# Nanobody mutations at the interface with a YraN family protein

Target, a YraN family protein from Vampirovibrio: MSQAGNQTGHRGEQIAQLFLRQKGFRIEALNWRWGKNGEIDLVVFHPEVKLLAFVEVKTRKSLAQGSPQEAVDQKKIHQILSLAEAYLSTHPVSADVSIRFDVIAIYFPGGAQPANITHIESAFTSNDA

Starting nanobody: QVQLQESGGGLVQAGGSLRLSCAASGNTDNISMSGWYRQAPGKERELVAGIVFNGTLLYADSVKGRFTISRDNAKNTVYLQMNSLKPEDTAVYYCAVSRWLQSGGIRRRRYWGQGTQVTVSS

The predicted pose of the binder on its target:
Amino acid sequence: MSQAGNQTGHRGEQIAQLFLRQKGFRIEALNWRWGKNGEIDLVVFHPEVKLLAFVEVKTRKSLAQGSPQEAVDQKKIHQILSLAEAYLSTHPVSADVSIRFDVIAIYFPGGAQPANITHIESAFTSNDA
Amino acid sequence: QVQLQESGGGLVQAGGSLRLSCAASGNTDNISMSGWYRQAPGKERELVAGIVFNGTLLYADSVKGRFTISRDNAKNTVYLQMNSLKPEDTAVYYCAVSRWLQSGGIRRRRYWGQGTQVTVSS
Repeated sequence: MSQAGNQTGHRGEQIAQLFLRQKGFRIEALNWRWGKNGEIDLVVFHPEVKLLAFVEVKTRKSLAQGSPQEAVDQKKIHQILSLAEAYLSTHPVSADVSIRFDVIAIYFPGGAQPANITHIESAFTSNDA
Repeated sequence: QVQLQESGGGLVQAGGSLRLSCAASGNTDNISMSGWYRQAPGKERELVAGIVFNGTLLYADSVKGRFTISRDNAKNTVYLQMNSLKPEDTAVYYCAVSRWLQSGGIRRRRYWGQGTQVTVSS
């Protein structure tokens, strides 16, 4: 995938940010990385409920049914959990803050139609590792 | 509850080495990270090195290449080998363990050792 694939992924991440801000989240980090261990697409904090969420953004070109829209495989779960621990070990977070791991799936139907956004809260937990 | 027993601190000349040990006991289920933080006078406690549950290593930039963290899972013990010590490494070093706790939601609980003094003289 060349420039077009990168623009679709970048567009999806921008849509996810706007969507999460409209739900009351602040964006704490974008594309957060630790060395060669991959990245977390979004780290977001909701001050009203004291919730820090680590968010995976998935963008698709079809509504074809299946696990990729909702599922995060074990390898990706391990990666996200390890990056989340790296984030938490290097950024002070209050003990009363809850942690959540979410997926935002975005489908682009084409033409002038608006994107379809699915927010899967608690897509996995620390026990899934 | 997690209990942490630290050892290995002391006074050392610049350029010297020390090895810190931290043995964990009690409820060690769901450990997400084990490692070392340090706090120099007048400064905030900062991460020095850590091992994440999947083996990922964390190092502060200031210690990369000089410090090595390792773990012995059979003994529930984490080690920090500190080489090429400098006076700016002088601090109280704290062992830290984090656990994931799940009761309705997910929380991360951090446990701390009592601290061990490392003093590097010139």

All structures and binding effects described here were predicted by computation, not measured.

## The CDR loops around target Glu85

The first mutant applied Leu57→Val + Ser98→Arg to the starting nanobody, the initial template, in which Leu57 grazed target Trp34 and Ser98 grazed target Glu85. The modelled interface deteriorated. Val57 made no lasting contact, while Arg98 formed a salt bridge with target Glu85 and binder Arg108 lost its own. The new arginine may have displaced an interaction instead of adding one.

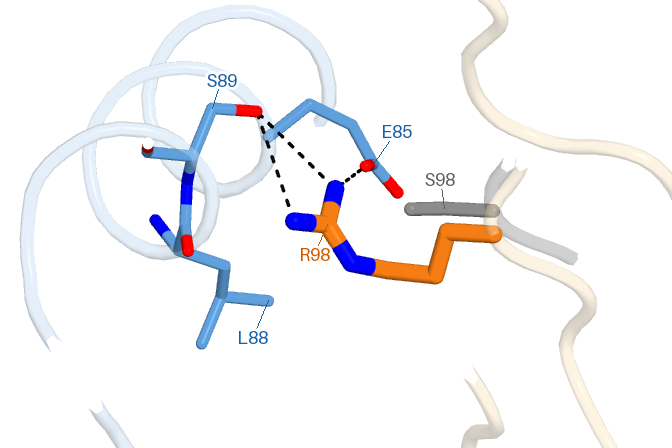
Binder Ser98→Arg, with the old side chain in gray, the new in orange, and target Glu85, Leu88 and Ser89 in blue. These views use one predicted model apiece and draw its polar contacts as dashes; the text follows the consensus of the predictions, so the two can differ.

Ser32→Asp + Gln102→Leu replaced CDR1 and CDR3 residues that hydrogen-bonded to target Glu85 and Asn127, respectively. Predicted affinity was much lower. Both bonds disappeared, although the Leu102 backbone bonded to target Ser126. Repulsion between Asp32 and the target glutamate probably contributed.

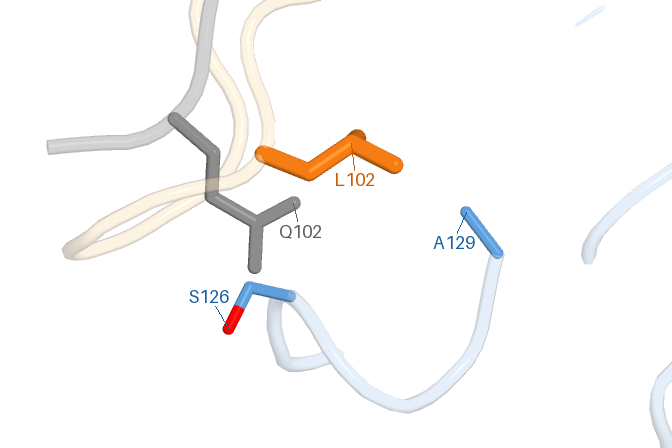
Binder Gln102→Leu near target Ser126 and Ala129, with the old binder laid onto the new pose.

Ser32→Glu + Tyr59→Lys changed the same partner of target Glu85, along with a CDR2 tyrosine that brushed target Trp34. The pair was computed to be strongly unfavorable. Lys59 remained peripheral, and Glu32 lost the hydrogen bond. Both acidic replacements at position 32 were thus consistent with charge repulsion, though neither was tested alone.

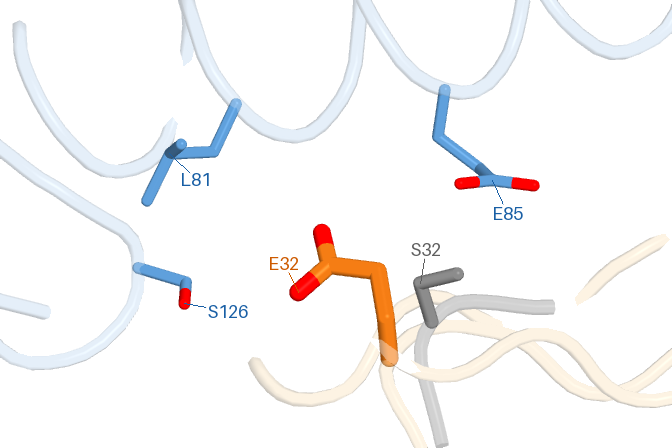
Binder Ser32→Glu beside target Leu81, Glu85 and Ser126.

Met33→Leu + Phe53→Tyr + Trp100→Leu spanned all three CDRs. Met33 had rested on target Glu85, Phe53 on target Leu81, Ser82 and Ala129, and Trp100 on target Leu88, Ile99 and Ser126. Predicted affinity was lower, and the starting design remained the template. Leu33 and Tyr53 kept most of their predecessors' contacts, but Leu100 only skimmed target Ser126, suggesting that leucine was too small to cover this largely hydrophobic patch.

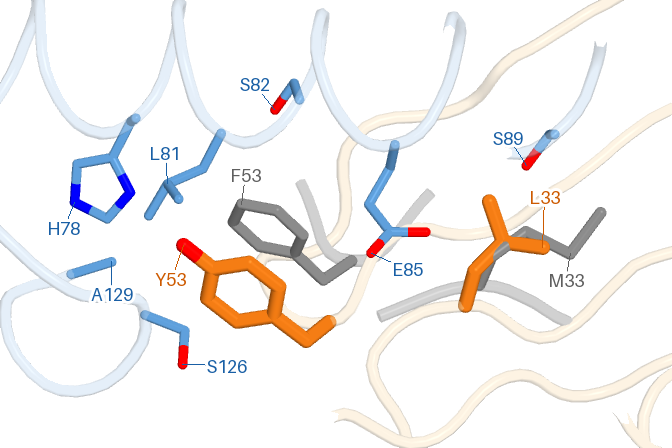
Binder Phe53→Tyr + Met33→Leu among target residues including Leu81, Ser82, Glu85 and Ala129.

## CDR2 by the target helix and CDR3 by the strand

In Leu58→Phe + Ile106→Leu, the original CDR2 leucine lay against target Trp34 and Ala86. The CDR3 isoleucine touched target Ile99, Phe101 and Thr125 and shared a backbone hydrogen bond with Ile99. The modelled interface improved, and this mutant became the template. Phe58 additionally reached target Asn37, Ser82 and Leu83, while Leu106 kept the backbone bond and shifted its packing to target Ser126. The ring plausibly filled the space between the target's loop and helix more fully, although the mutations were not separated here.

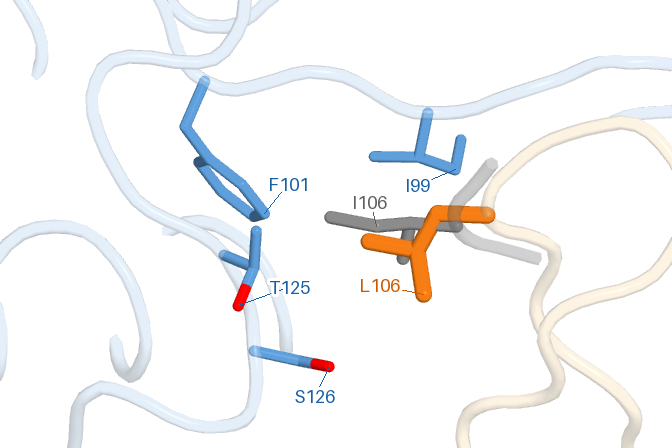
Binder Ile106→Leu with target Ile99, Phe101, Thr125 and Ser126.

Phe58→Ile + Gly104→Arg exchanged that ring and a glycine in marginal contact with target Ser98. The modelled interface deteriorated sharply. Ile58 retained only target Trp34 and Ala86, and Arg104 gained nothing. Binder Thr56 and Tyr59 also lost hydrogen bonds to target Ser82 and Trp34, so the ring may have helped seat the surrounding loop.

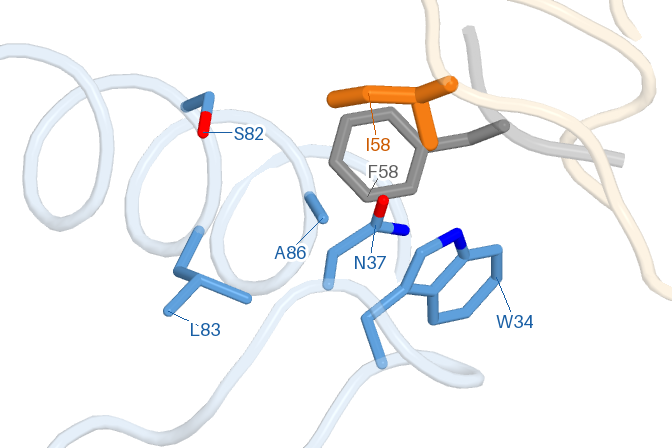
Binder Phe58→Ile facing target Trp34, Asn37, Ser82, Leu83 and Ala86.

Val52→Lys + Arg107→Trp altered a valine lying against target Glu85 and an arginine bonded to the backbone of target Asp96. This combination was computed to be highly unfavorable. The nanobody could not be placed reliably on the target, leaving no contacts to explain the result.

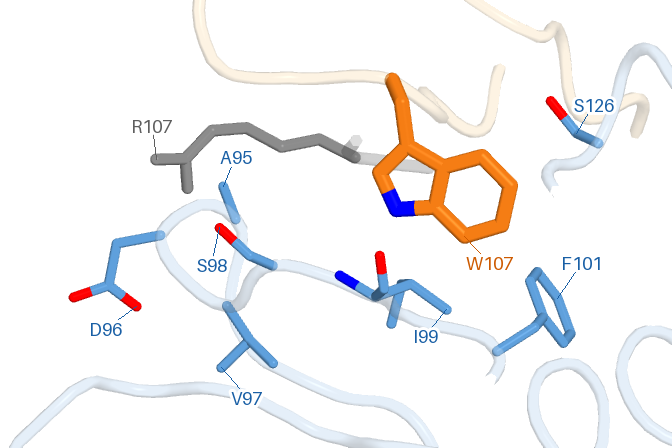
Binder Arg107→Trp near target Asp96, Val97 and Ser98, with the mutant laid onto the template's pose.

The single mutation Asn54→Phe replaced a CDR2 hydrogen-bond partner of target Ser82. Predicted affinity was essentially unchanged, and the template was kept. Phe54 met target His78, Leu81 and Ala129, while binder Arg107 lost contact with target Asp96. The added packing apparently balanced the losses.

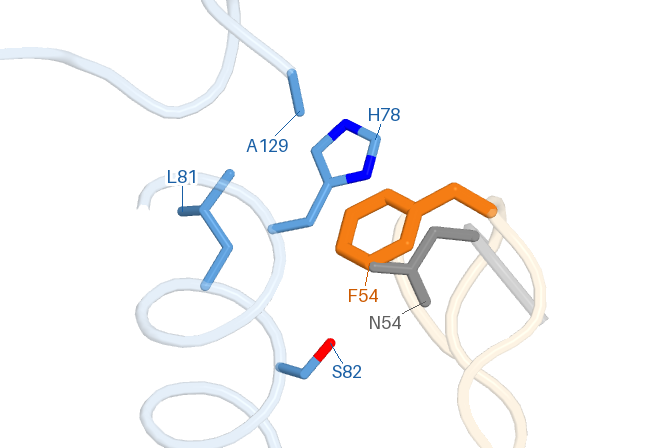
Binder Asn54→Phe with target His78, Leu81, Ser82 and Ala129.

## The target helix and its neighboring loops

Arg108→Trp changed a CDR3 residue that formed a salt bridge with target Glu85, touched target Leu88 and hydrogen-bonded to target Ser89. The mutation was computed to be favorable and was carried forward. Trp108 hydrogen-bonded to the same glutamate and lay across the other two residues, while binder Ser98 and Arg110 gained bonds to the helix. The indole probably suited this mixed surface by combining a broad nonpolar face with a hydrogen-bond donor.

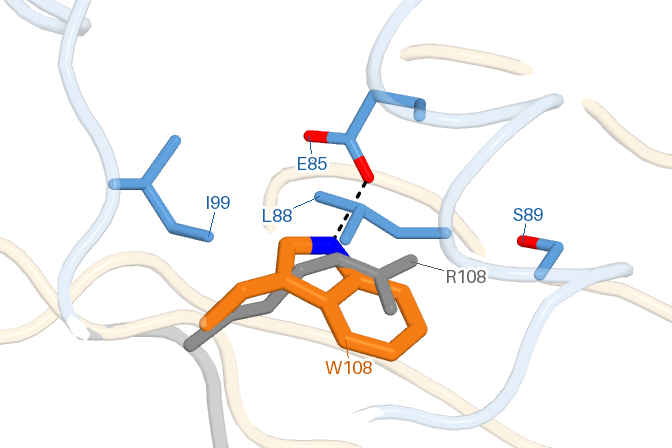
Binder Arg108→Trp beside target Glu85, Leu88, Ser89 and Ile99.

Before Phe53→Trp + Asn54→Phe + Arg107→Lys, Phe53 just reached target Ala129, Asn54 bonded to target Ser82, and Arg107 contacted target Asp96 and Val97. Predicted affinity was higher, and all three mutations entered the template. Both new rings rested on target Ala129, with Phe54 also touching target His78. Lys107 traded a hydrogen bond to the target Asp96 backbone for one to target Ser98. Since Asn54→Phe alone had been neutral earlier, the gain may have come from the other mutations or the combination.

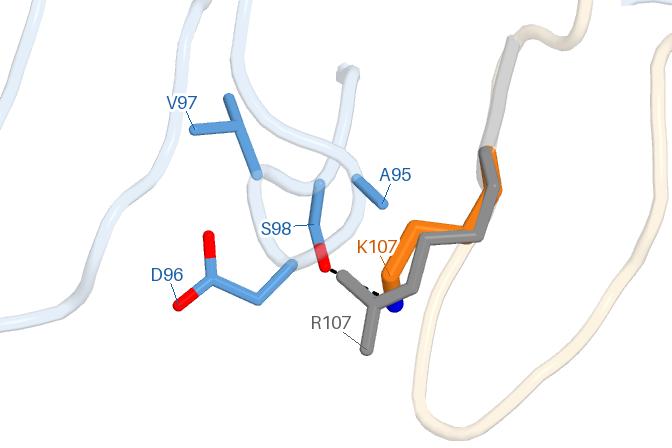
Binder Arg107→Lys along target Ala95, Asp96, Val97 and Ser98.

Gly105→Pro modified a CDR3 glycine that grazed target Ser98. The modelled interface was neither better nor worse, so the template stood. Proline was equally peripheral, which may explain why it was tolerated even though binder Lys107 lost some contacts.

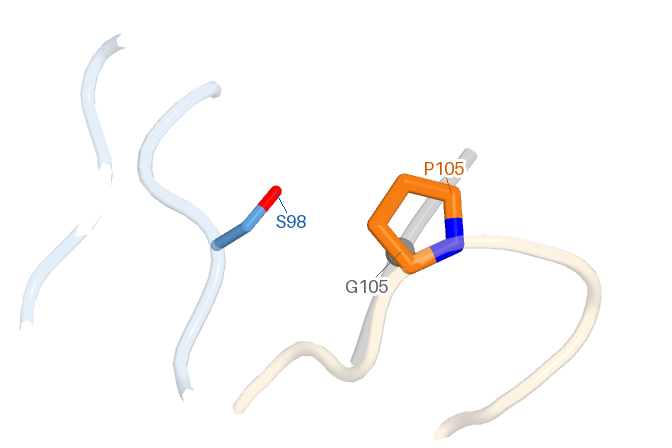
Binder Gly105→Pro next to target Ser98.

Phe54→Leu + Trp108→Val + Arg110→Leu involved three helix contacts: Phe54 touched target His78 as well as Ala129, Trp108 engaged target Glu85, Leu88 and Ser89, and Arg110 bonded to the target Ser89 backbone. Predicted affinity was far lower. Leu54 kept only target His78, Val108 scarcely reached the surface, and Leu110 had no stable partner. The smaller aliphatic side chains likely lacked the necessary reach and, at 108 and 110, the hydrogen-bond donors.

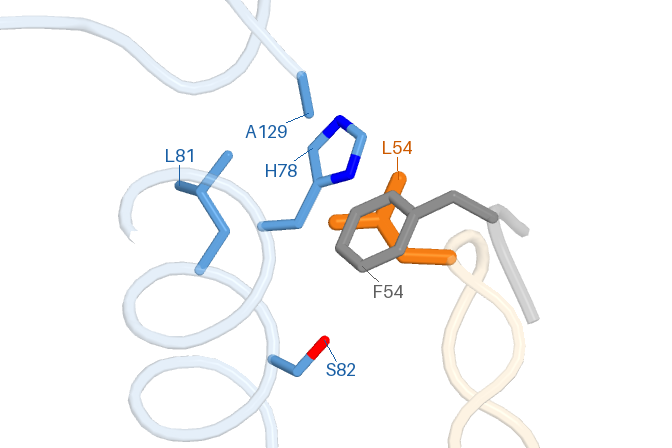
Binder Phe54→Leu near target His78, Leu81, Ser82 and Ala129.

## The CDR3 edge and the target Trp34 patch

Lys107→Asn replaced the side chain that ran along target Asp96, Val97 and Ser98 and hydrogen-bonded to the last of these. The change was computed to be strongly unfavorable. Asn107 bonded to the target Val97 backbone but lost the packing. As arginine had also been accommodated, this site appeared to prefer a long, positive side chain near the target aspartate.

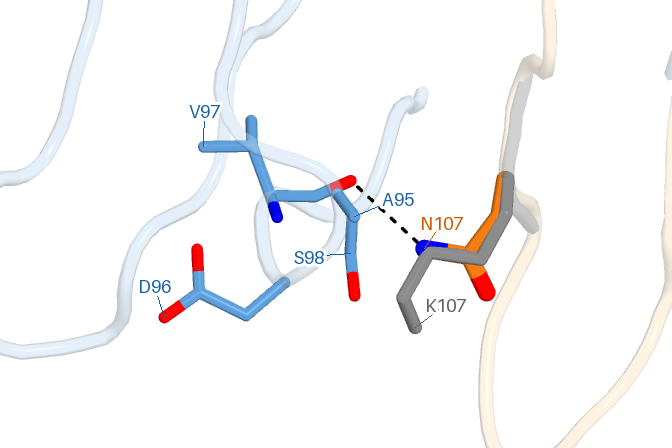
Binder Lys107→Asn with target Ala95, Asp96, Val97 and Ser98.

Phe58→Thr + Gly104→Gln + Trp108→Val exchanged the ring between target Trp34 and the helix, the glycine near target Ser98, and the indole on target Glu85, Leu88 and Ser89. The modelled interface deteriorated greatly. Thr58 hydrogen-bonded to target Trp34 but lost the helix, while Gln104 and Val108 made only glancing contacts. Reduced aromatic coverage was the likely cause, although the separate contributions were unresolved.

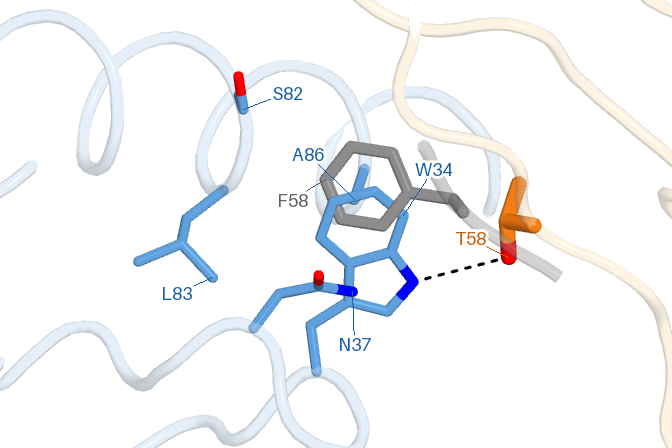
Binder Phe58→Thr facing target Trp34, Asn37, Ser82, Leu83 and Ala86.

Leu106→Ile restored the starting residue where leucine now touched target Ile99 and Phe101 and paired with the Ile99 backbone. Predicted affinity stayed about the same, and leucine was retained. Ile106 lost the packing but preserved the backbone bond, which probably mattered more. This also suggested that Phe58 had supplied the earlier gain from Leu58→Phe + Ile106→Leu.

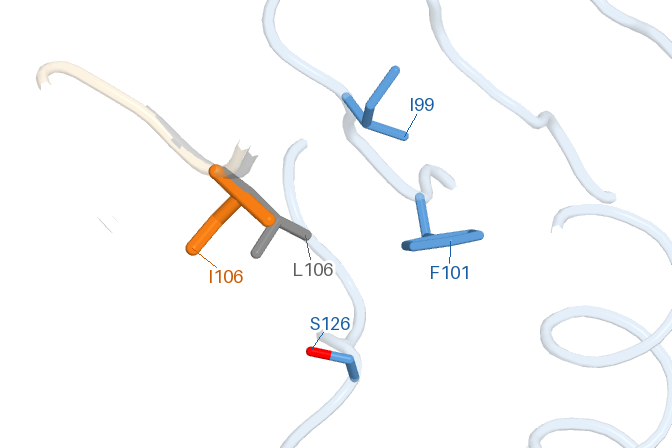
Binder Leu106→Ile beside target Ile99, Phe101 and Ser126.

Gly105→Lys + Arg109→His + Arg110→Val replaced a glycine that brushed target Ser98 and arginines bonded to the backbones of target Ala95 and Ser89, respectively. The mutant was computed to be unfavorable and was not adopted. Lys105 settled against target Ser98, but His109 and Val110 made no persistent contact, and binder Lys107 lost its hydrogen bond. These losses presumably outweighed the new contacts.

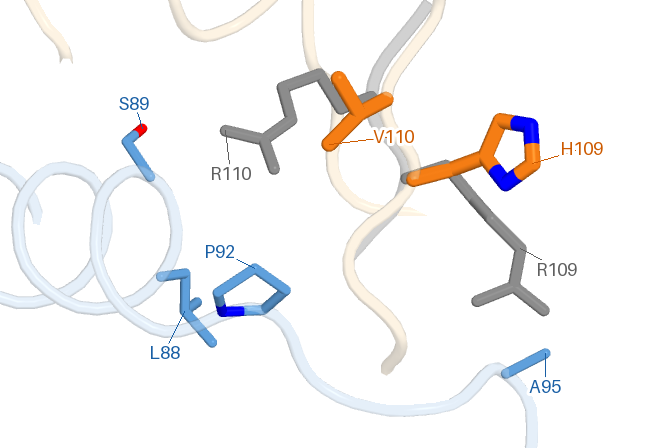
Binder Arg109→His + Arg110→Val near target Leu88, Ser89, Pro92 and Ala95.

## The whole interface

The best design carried Phe53→Trp + Asn54→Phe + Leu58→Phe + Ile106→Leu + Arg107→Lys + Arg108→Trp. Its interface was modelled with confidence, and its predicted affinity was much higher than that of the starting nanobody.

Final nanobody: QVQLQESGGGLVQAGGSLRLSCAASGNTDNISMSGWYRQAPGKERELVAGIVWFGTLFYADSVKGRFTISRDNAKNTVYLQMNSLKPEDTAVYYCAVSRWLQSGGLKWRRYWGQGTQVTVSS

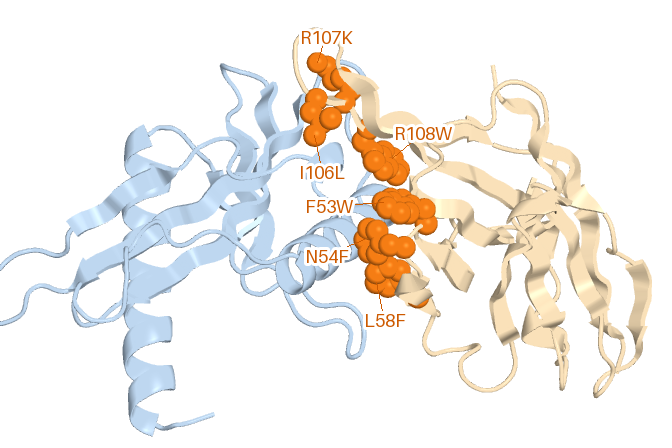
The final complex, with the target in pale blue, the binder in pale orange and side chains that differ from the start as orange spheres.

The predictions favored broad aromatic coverage of the target helix and its surroundings: binder Phe58 between target Trp34 and Ala86, Trp108 over target Leu88 and Ser89, and Trp100 spanning target Leu88 and Ile99. Binder Trp53 and Phe54 near target Ala129 were supported only as part of a combination. Target Glu85 was served by neutral donors, namely binder Ser32, Ser98, Trp100 and Trp108.

Along CDR3, the models preferred leucine or isoleucine at 106 with its backbone paired to target Ile99, a long cationic residue at 107, and arginines at 109 and 110 reaching the target backbone. They disfavored asparagine at 107 and, on the evidence of combined mutations, acidic residues at 32, small replacements for the rings at 58, 100 and 108, an arginine at 98 competing for target Glu85, and the pairing of Lys52 with Trp107.